# Substitutions in a nanobody against a Paenibacillus BC1872 family protein

Target, the BC1872 family protein from Paenibacillus: MTRDEVIAKWNSMSPRERDAWVAMDVMKYNIERKIGEFGPEFLVLKPHEAINWMTHSVQFSPTTDIAAAWEVIDKLSKTHFTETAMTQLDDGSWGWMARFILAEGEPCWMKGYRMTAATAQEAICLAALIATQGEGIEHEQ

Starting nanobody binder, numbered sequentially along the chain: QVQLVESGGGLVQAGGSLRLSCAASGFTVDFPSVYWYRQAPGKEREWVAAIFSIDDSIEYADSVKGRFTISRDNAKNTVYLQMNSLKPEDTAVYYCYVDSRGEYWGQGTQVTVSA

None of these binders was made or assayed; all structures and binding effects are computed predictions.

## 1. F52Y/I54L/S57L

The first mutant altered the binder's CDR2. Phe52 lay against the target's Arg33, Ile35 and Phe42, and Ser57 hydrogen-bonded to that arginine. Ile54 packed against target Ala20, Trp21, Met24 and Phe42, with a backbone hydrogen bond to Lys9.

For this mutant, predicted affinity fell relative to the starting design, which remained the baseline. No reliable binding mode emerged, so contacts could not explain the loss.

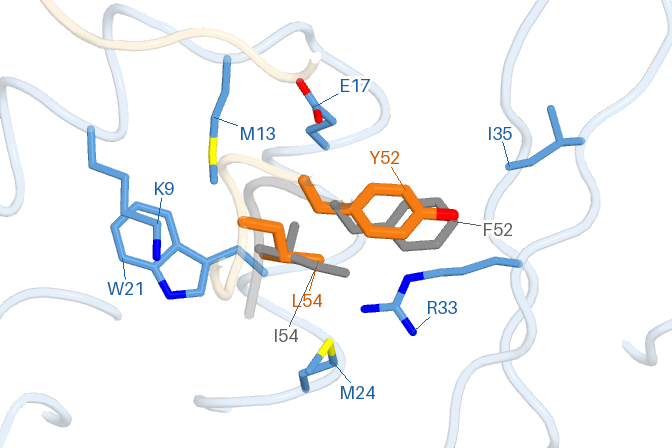
I54L and F52Y near target Trp21, Met24, Arg33 and Ile35, with old side chains gray, new ones orange and target residues blue. In every panel, a dashed line is a polar contact in that particular model; the text follows the consensus of the predictions, so the two can differ.

## 2. S33K/Y35W/I54T/S100D

In the binder's CDR1, Ser33 hydrogen-bonded to target Glu17 and Tyr35 rested on target Pro40. Ile54 occupied the hydrophobic patch around target Trp21, while Ser100 in CDR3 hydrogen-bonded to the backbone of target Ser12 and Ser14.

As a result of these substitutions, predicted affinity decreased sharply, and the baseline stood. The binder's placement was uncertain. Lysine and tryptophan may have been too bulky, or threonine too polar for the patch, but their effects could not be separated.

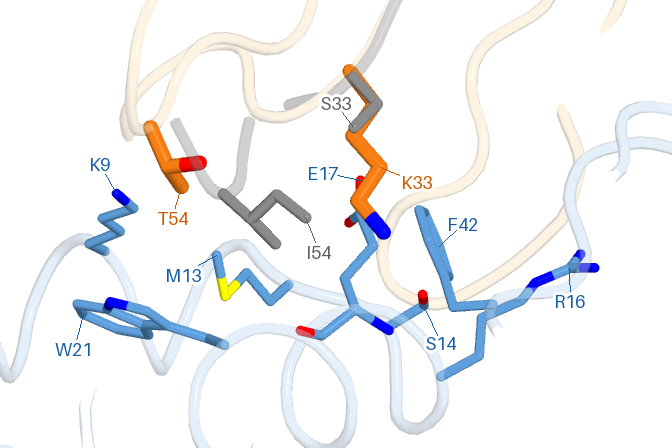
I54T and S33K, laid onto the baseline's pose, near target Lys9, Glu17, Trp21 and Phe42.

## 3. F52Y/S57L

This mutant repeated part of the first while retaining Ile54. The binder's Phe52 had covered target Arg33, Ile35 and Phe42, and Ser57 had hydrogen-bonded to target Arg33.

The pair was flagged as probably tighter in the prediction and became the baseline. Tyr52 kept the phenylalanine's partners and added target Pro40. Leu57 packed against target Arg33, whose long aliphatic stem can accept a nonpolar neighbor. Broader packing plausibly outweighed the lost hydrogen bonds, including that from binder Arg101 to target Asn11. Comparison with mutant 1 showed that I54L had been unfavorable in this background.

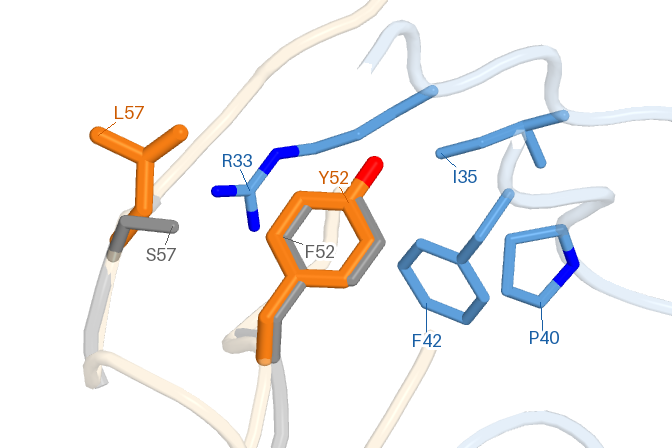
F52Y and S57L beside target Arg33, Ile35, Pro40 and Phe42.

## 4. S53N/L57K

In CDR2, Ser53 hydrogen-bonded to target Glu17 and, through its backbone, to target Lys9. Leu57 leaned on target Arg33.

This mutant was a weaker predicted binder than the baseline and was dropped. Asn53 kept the backbone bond, packed on target Lys9 and hydrogen-bonded to target Ser12 in place of Glu17. Lys57 still touched target Arg33 but brought a positive charge beside it, a likely penalty. Contacts also slipped elsewhere, including binder Tyr52 against target Ile35.

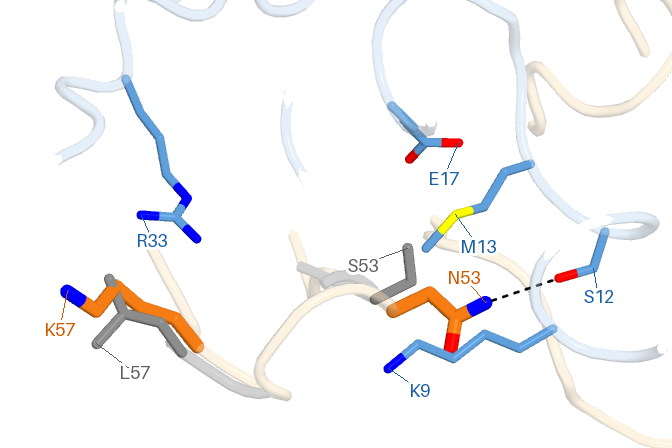
S53N and L57K near target Lys9, Ser12, Glu17 and Arg33.

## 5. F31L/Y35T/I54L/D99S

In CDR1, Phe31 lay on target Ala8, Lys9 and Ser12, and Tyr35 on target Pro40. The binder's Ile54 contacted target Met13, Ala20, Trp21, Met24 and Phe42. Asp99 in CDR3 hydrogen-bonded to target Ser14 and formed a salt bridge with target Arg16.

The predicted effect on binding was positive, and the whole set entered the baseline. Leu54 stayed in the hydrophobic patch, leaving target Phe42 but gaining a backbone bond to target Lys9. Leu31 had no persistent partner, and Thr35 and Ser99 only grazed the target. Binder Val29 and Tyr97 newly reached target Ala8 and Gly39, respectively.

Smaller side chains may have let the binder settle differently, and Asp99 had initially sat near the like-charged target Glu17. No substitution could be credited alone, although I54L was evidently acceptable in this company.

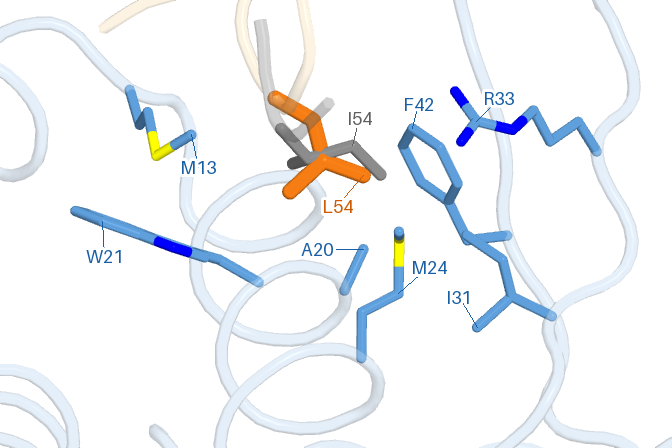
I54L among target Met13, Ala20, Trp21, Met24 and Phe42.

## 6. P32V/S53L

Pro32 in CDR1 only brushed target Ser12 and Glu17, while the binder's Ser53 hydrogen-bonded to that glutamate.

For this mutant, predicted affinity stayed about level, and the baseline was kept. Val32 made only glancing contact with target Ser12. Leu53 packed on target Lys9 and Met13, and binder Leu54 reached target Phe42. The added nonpolar contact may have roughly offset the lost hydrogen bond.

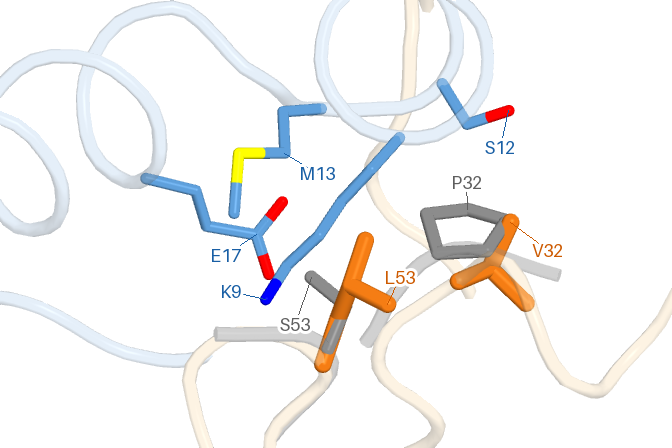
S53L and P32V near target Lys9, Ser12, Met13 and Glu17.

## 7. S33Y/L57D

The binder's Ser33 hydrogen-bonded to target Glu17 and sat against target Pro40. Leu57 rested on target Arg33.

With these substitutions, modelled affinity decreased steeply, leaving the baseline unchanged. No dependable pose was found, even though aspartate could in principle pair with target Arg33. Tyrosine, like lysine earlier, may have been too large for binder position 33, though neither was tried alone.

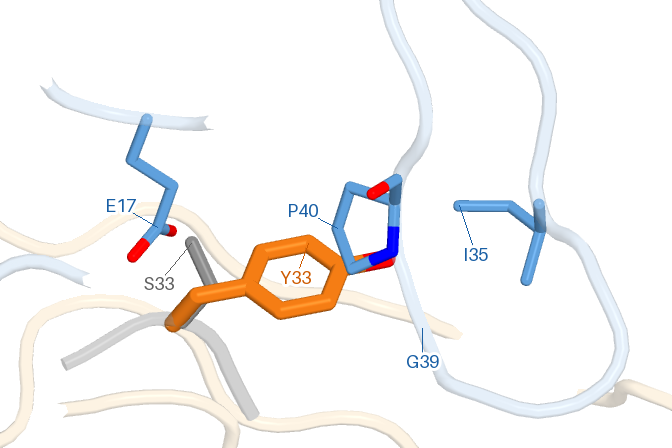
S33Y, laid onto the baseline's pose, near target Glu17, Ile35, Gly39 and Pro40.

## 8. D30Y/S53Y/S100F/E103Y

Aromatic residues went into all of the binder's CDRs. Asp30 had skimmed target Ser12, Ser53 had hydrogen-bonded to target Glu17, Ser100 had bonded to the backbone of target Ser12, and Glu103 had packed on target Phe38.

The set was flagged as probably far looser in the prediction and was discarded. The complex could not be modelled with confidence. Rings replacing the small serines might have crowded the surface around target Ser12, but this remained conjecture.

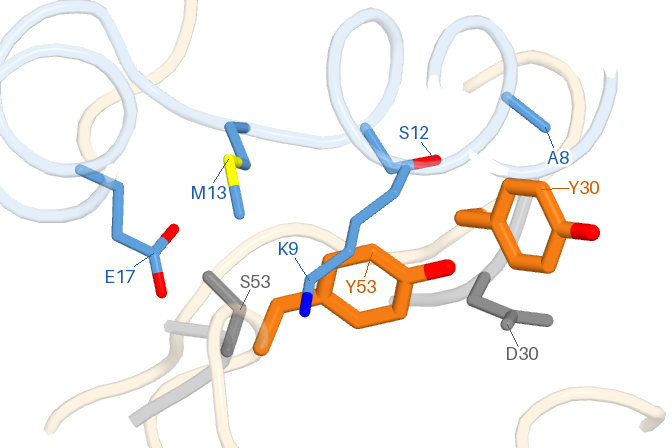
S53Y and D30Y near target Ala8, Lys9, Ser12, Met13 and Glu17.

## 9. P32V/G102K

The binder's Pro32 lay in light contact with target Ser12 and Glu17. Gly102 in CDR3 had no consistent target partner.

This mutant was a stronger predicted binder and became the baseline. Val32 and binder Leu31 now packed on target Ser12, while binder Val29 left target Ala8. Replacing proline may have let CDR1 fit more closely. However, P32V had brought no net gain alongside S53L, and Lys102 made no lasting contact, so the source of the improvement was unresolved.

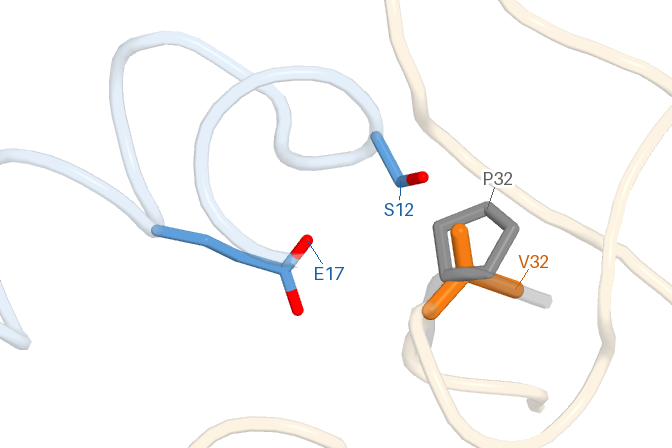
P32V beside target Ser12 and Glu17.

## 10. S53L/I58T

In CDR2, Ser53 hydrogen-bonded to target Glu17 and, by its backbone, to target Lys9. Ile58 did not steadily engage the target.

The computed effect on binding was negative, so the baseline stayed. Leu53 again packed on target Lys9 and Met13, and Thr58 remained out of contact. Binder Leu57 left target Arg33, and binder Leu31 traded packing on target Ser12 for a backbone bond. In this setting, the leucine's packing apparently did not make up for the lost interactions.

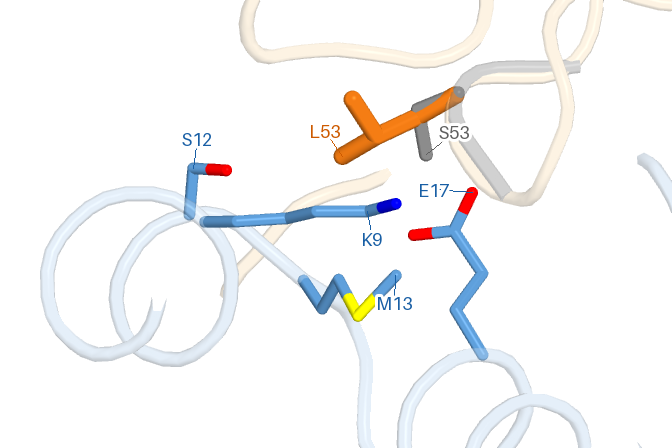
S53L near target Lys9, Ser12, Met13 and Glu17.

## 11. S53R/S100R

Arginines replaced the binder's Ser53, which bonded to target Lys9 and Glu17, and Ser100, which bonded to the backbone of target Ser12.

For this mutant, predicted affinity fell far below the baseline, and it was set aside. There was no trustworthy pose to inspect. Although target Glu17 offered an opposite charge, long cationic side chains may have fitted poorly in a region that also carried target Lys9, Arg16 and Arg18.

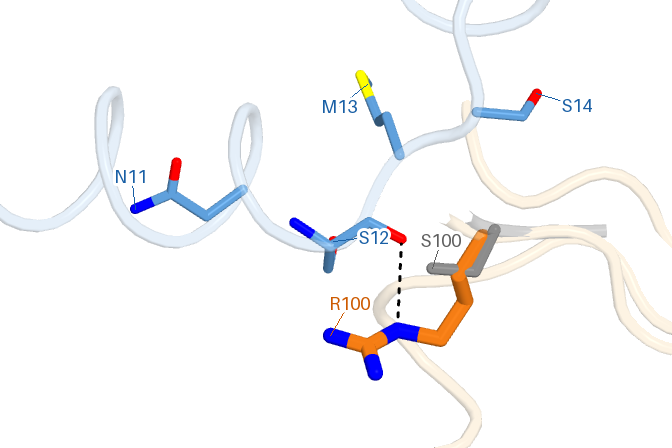
S100R near target Asn11, Ser12, Met13 and Ser14.

## 12. V34T/Y52F/I58T/R101P

The binder's Val34 and Ile58 had no stable target contacts. Tyr52 covered target Arg33, Ile35, Pro40 and Phe42, and Arg101 in CDR3 sat near the like-charged target Arg18.

As a result of these substitutions, predicted affinity decreased greatly, and none was retained. Phe52 kept the tyrosine's partners, the threonines stayed clear of the target, and Pro101 merely grazed target Ser12. Binder Tyr37, Ser53 and Glu103 lost contacts with target Glu37, Lys9 and Phe38, respectively. Proline restricts the backbone and lacks an amide hydrogen, so it may have distorted CDR3, although the other changes could also have contributed.

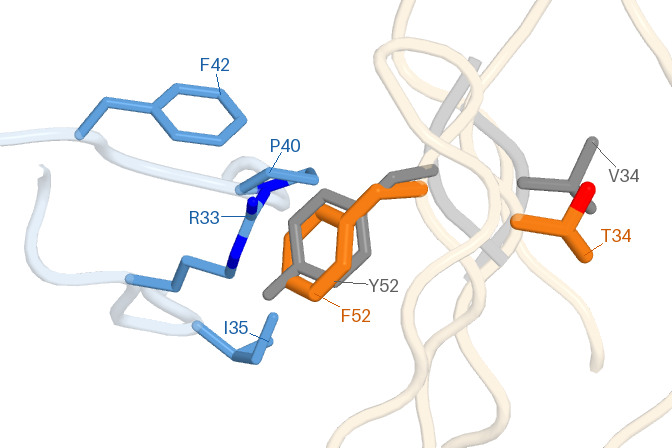
Y52F and V34T, shown with target Arg33, Ile35, Pro40 and Phe42.

## 13. L57K/E103T

The binder's Leu57 packed against target Arg33, and Glu103 in CDR3 against target Phe38.

This pair was flagged as probably looser in the prediction, and the baseline held. Thr103 lost steady contact with the target. Lys57 again placed its charge next to target Arg33. Both mutants carrying that lysine had fared worse, consistent with repulsion.

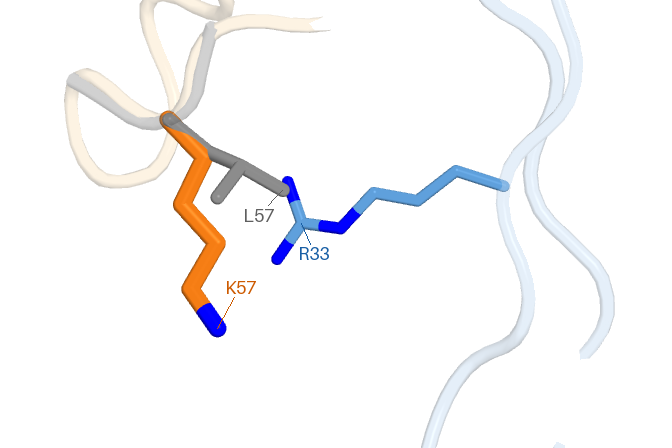
L57K beside target Arg33.

## 14. S53L/I58T/E103T

This mutant added E103T to the substitutions of mutant 10. In the baseline, Ser53 bonded to target Lys9 and Glu17, Ile58 had no regular partner, and Glu103 lay on target Phe38.

It was a stronger predicted binder and became the baseline. Leu53 packed on target Lys9 and Met13, binder Leu54 regained target Phe42, and neither threonine held a contact. In CDR3, Ser100 switched its hydrogen bond from target Ser12 to Glu17, and Arg101 gained a backbone-to-backbone bond with target Ser12.

Comparison with mutant 10 isolated E103T as beneficial in this background. It may have let CDR3 shift so that Ser100 supplied the bond to target Glu17 that Leu53 could not.

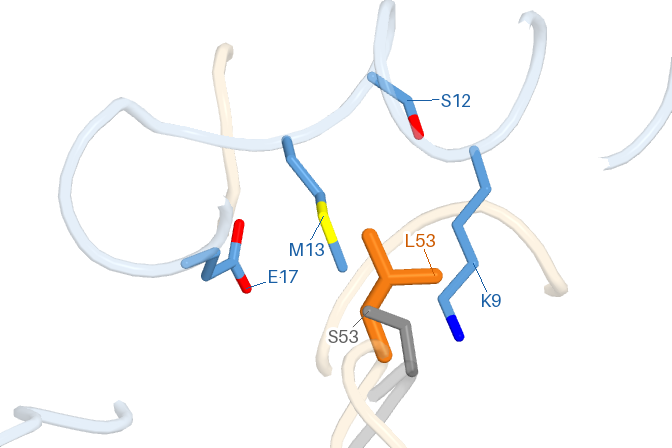
S53L among target Lys9, Ser12, Met13 and Glu17.

## 15. L31W/S99R/R101Y

The binder's Leu31 touched target Ala8 and bonded through its backbone to target Ser12. Ser99 skimmed target Glu17, Gly39 and Pro40. Arg101 hydrogen-bonded to the backbone of target Asn11 and Ser12, close to target Arg18.

The predicted effect on binding was strongly negative, and the baseline was retained. No convincing pose remained. Larger residues at binder positions 31 and 99 may have caused crowding, or tyrosine may have disrupted the bonding at 101.

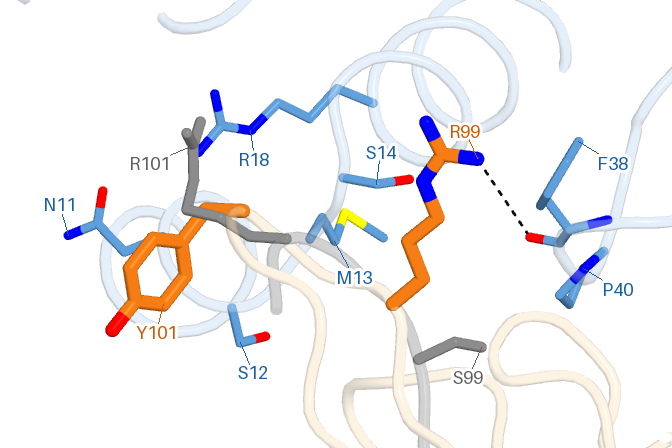
R101Y and S99R near target Asn11, Ser12, Arg18, Phe38 and Pro40.

## The best design and what the predictions favored

Mutant 14 was best overall, with a confidently modelled interface and far better predicted binding than the start. It carried F31L/P32V/Y35T/F52Y/S53L/I54L/S57L/I58T/D99S/G102K/E103T.

Final sequence: QVQLVESGGGLVQAGGSLRLSCAASGFTVDLVSVTWYRQAPGKEREWVAAIYLLDDLTEYADSVKGRFTISRDNAKNTVYLQMNSLKPEDTAVYYCYVSSRKTYWGQGTQVTVSA

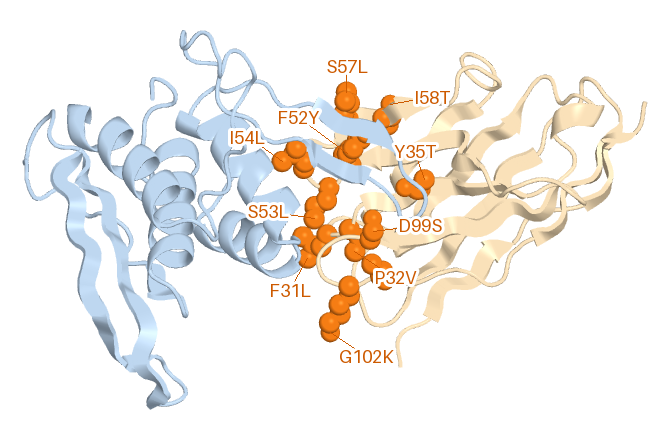
The whole final complex, with the target pale blue, the binder pale orange and side chains differing from the start as orange spheres.

The predictions favored a largely hydrophobic CDR2: an aliphatic residue at 54 against target Ala20, Trp21, Met24 and Phe42, and an aromatic ring at 52 across target Arg33, Ile35, Pro40 and Phe42. Leu53 suited target Lys9 and Met13 when accompanied by E103T. Beside target Arg33, the best design retained the salt bridge from binder Asp55 and an uncharged residue at 57.

Small hydroxyl side chains at binder positions 33 and 100 served target Glu17, while binder Leu31 and Arg101 hydrogen-bonded to target Ser12. The unchanged binder residues Tyr37 and Tyr97 held the target's Gly36–Gly39 loop, and binder Trp47 and Ala50 covered target Ile35.

The predictions disfavored mutants with bulky or charged residues at binder positions 33 and 100, tyrosine or arginine at 53, a charge at 57, or a replacement for Arg101. These substitutions were always tried with others, so each warning remained an inference, and the mixed results for I54L and S53L showed how much the rest of the binder mattered.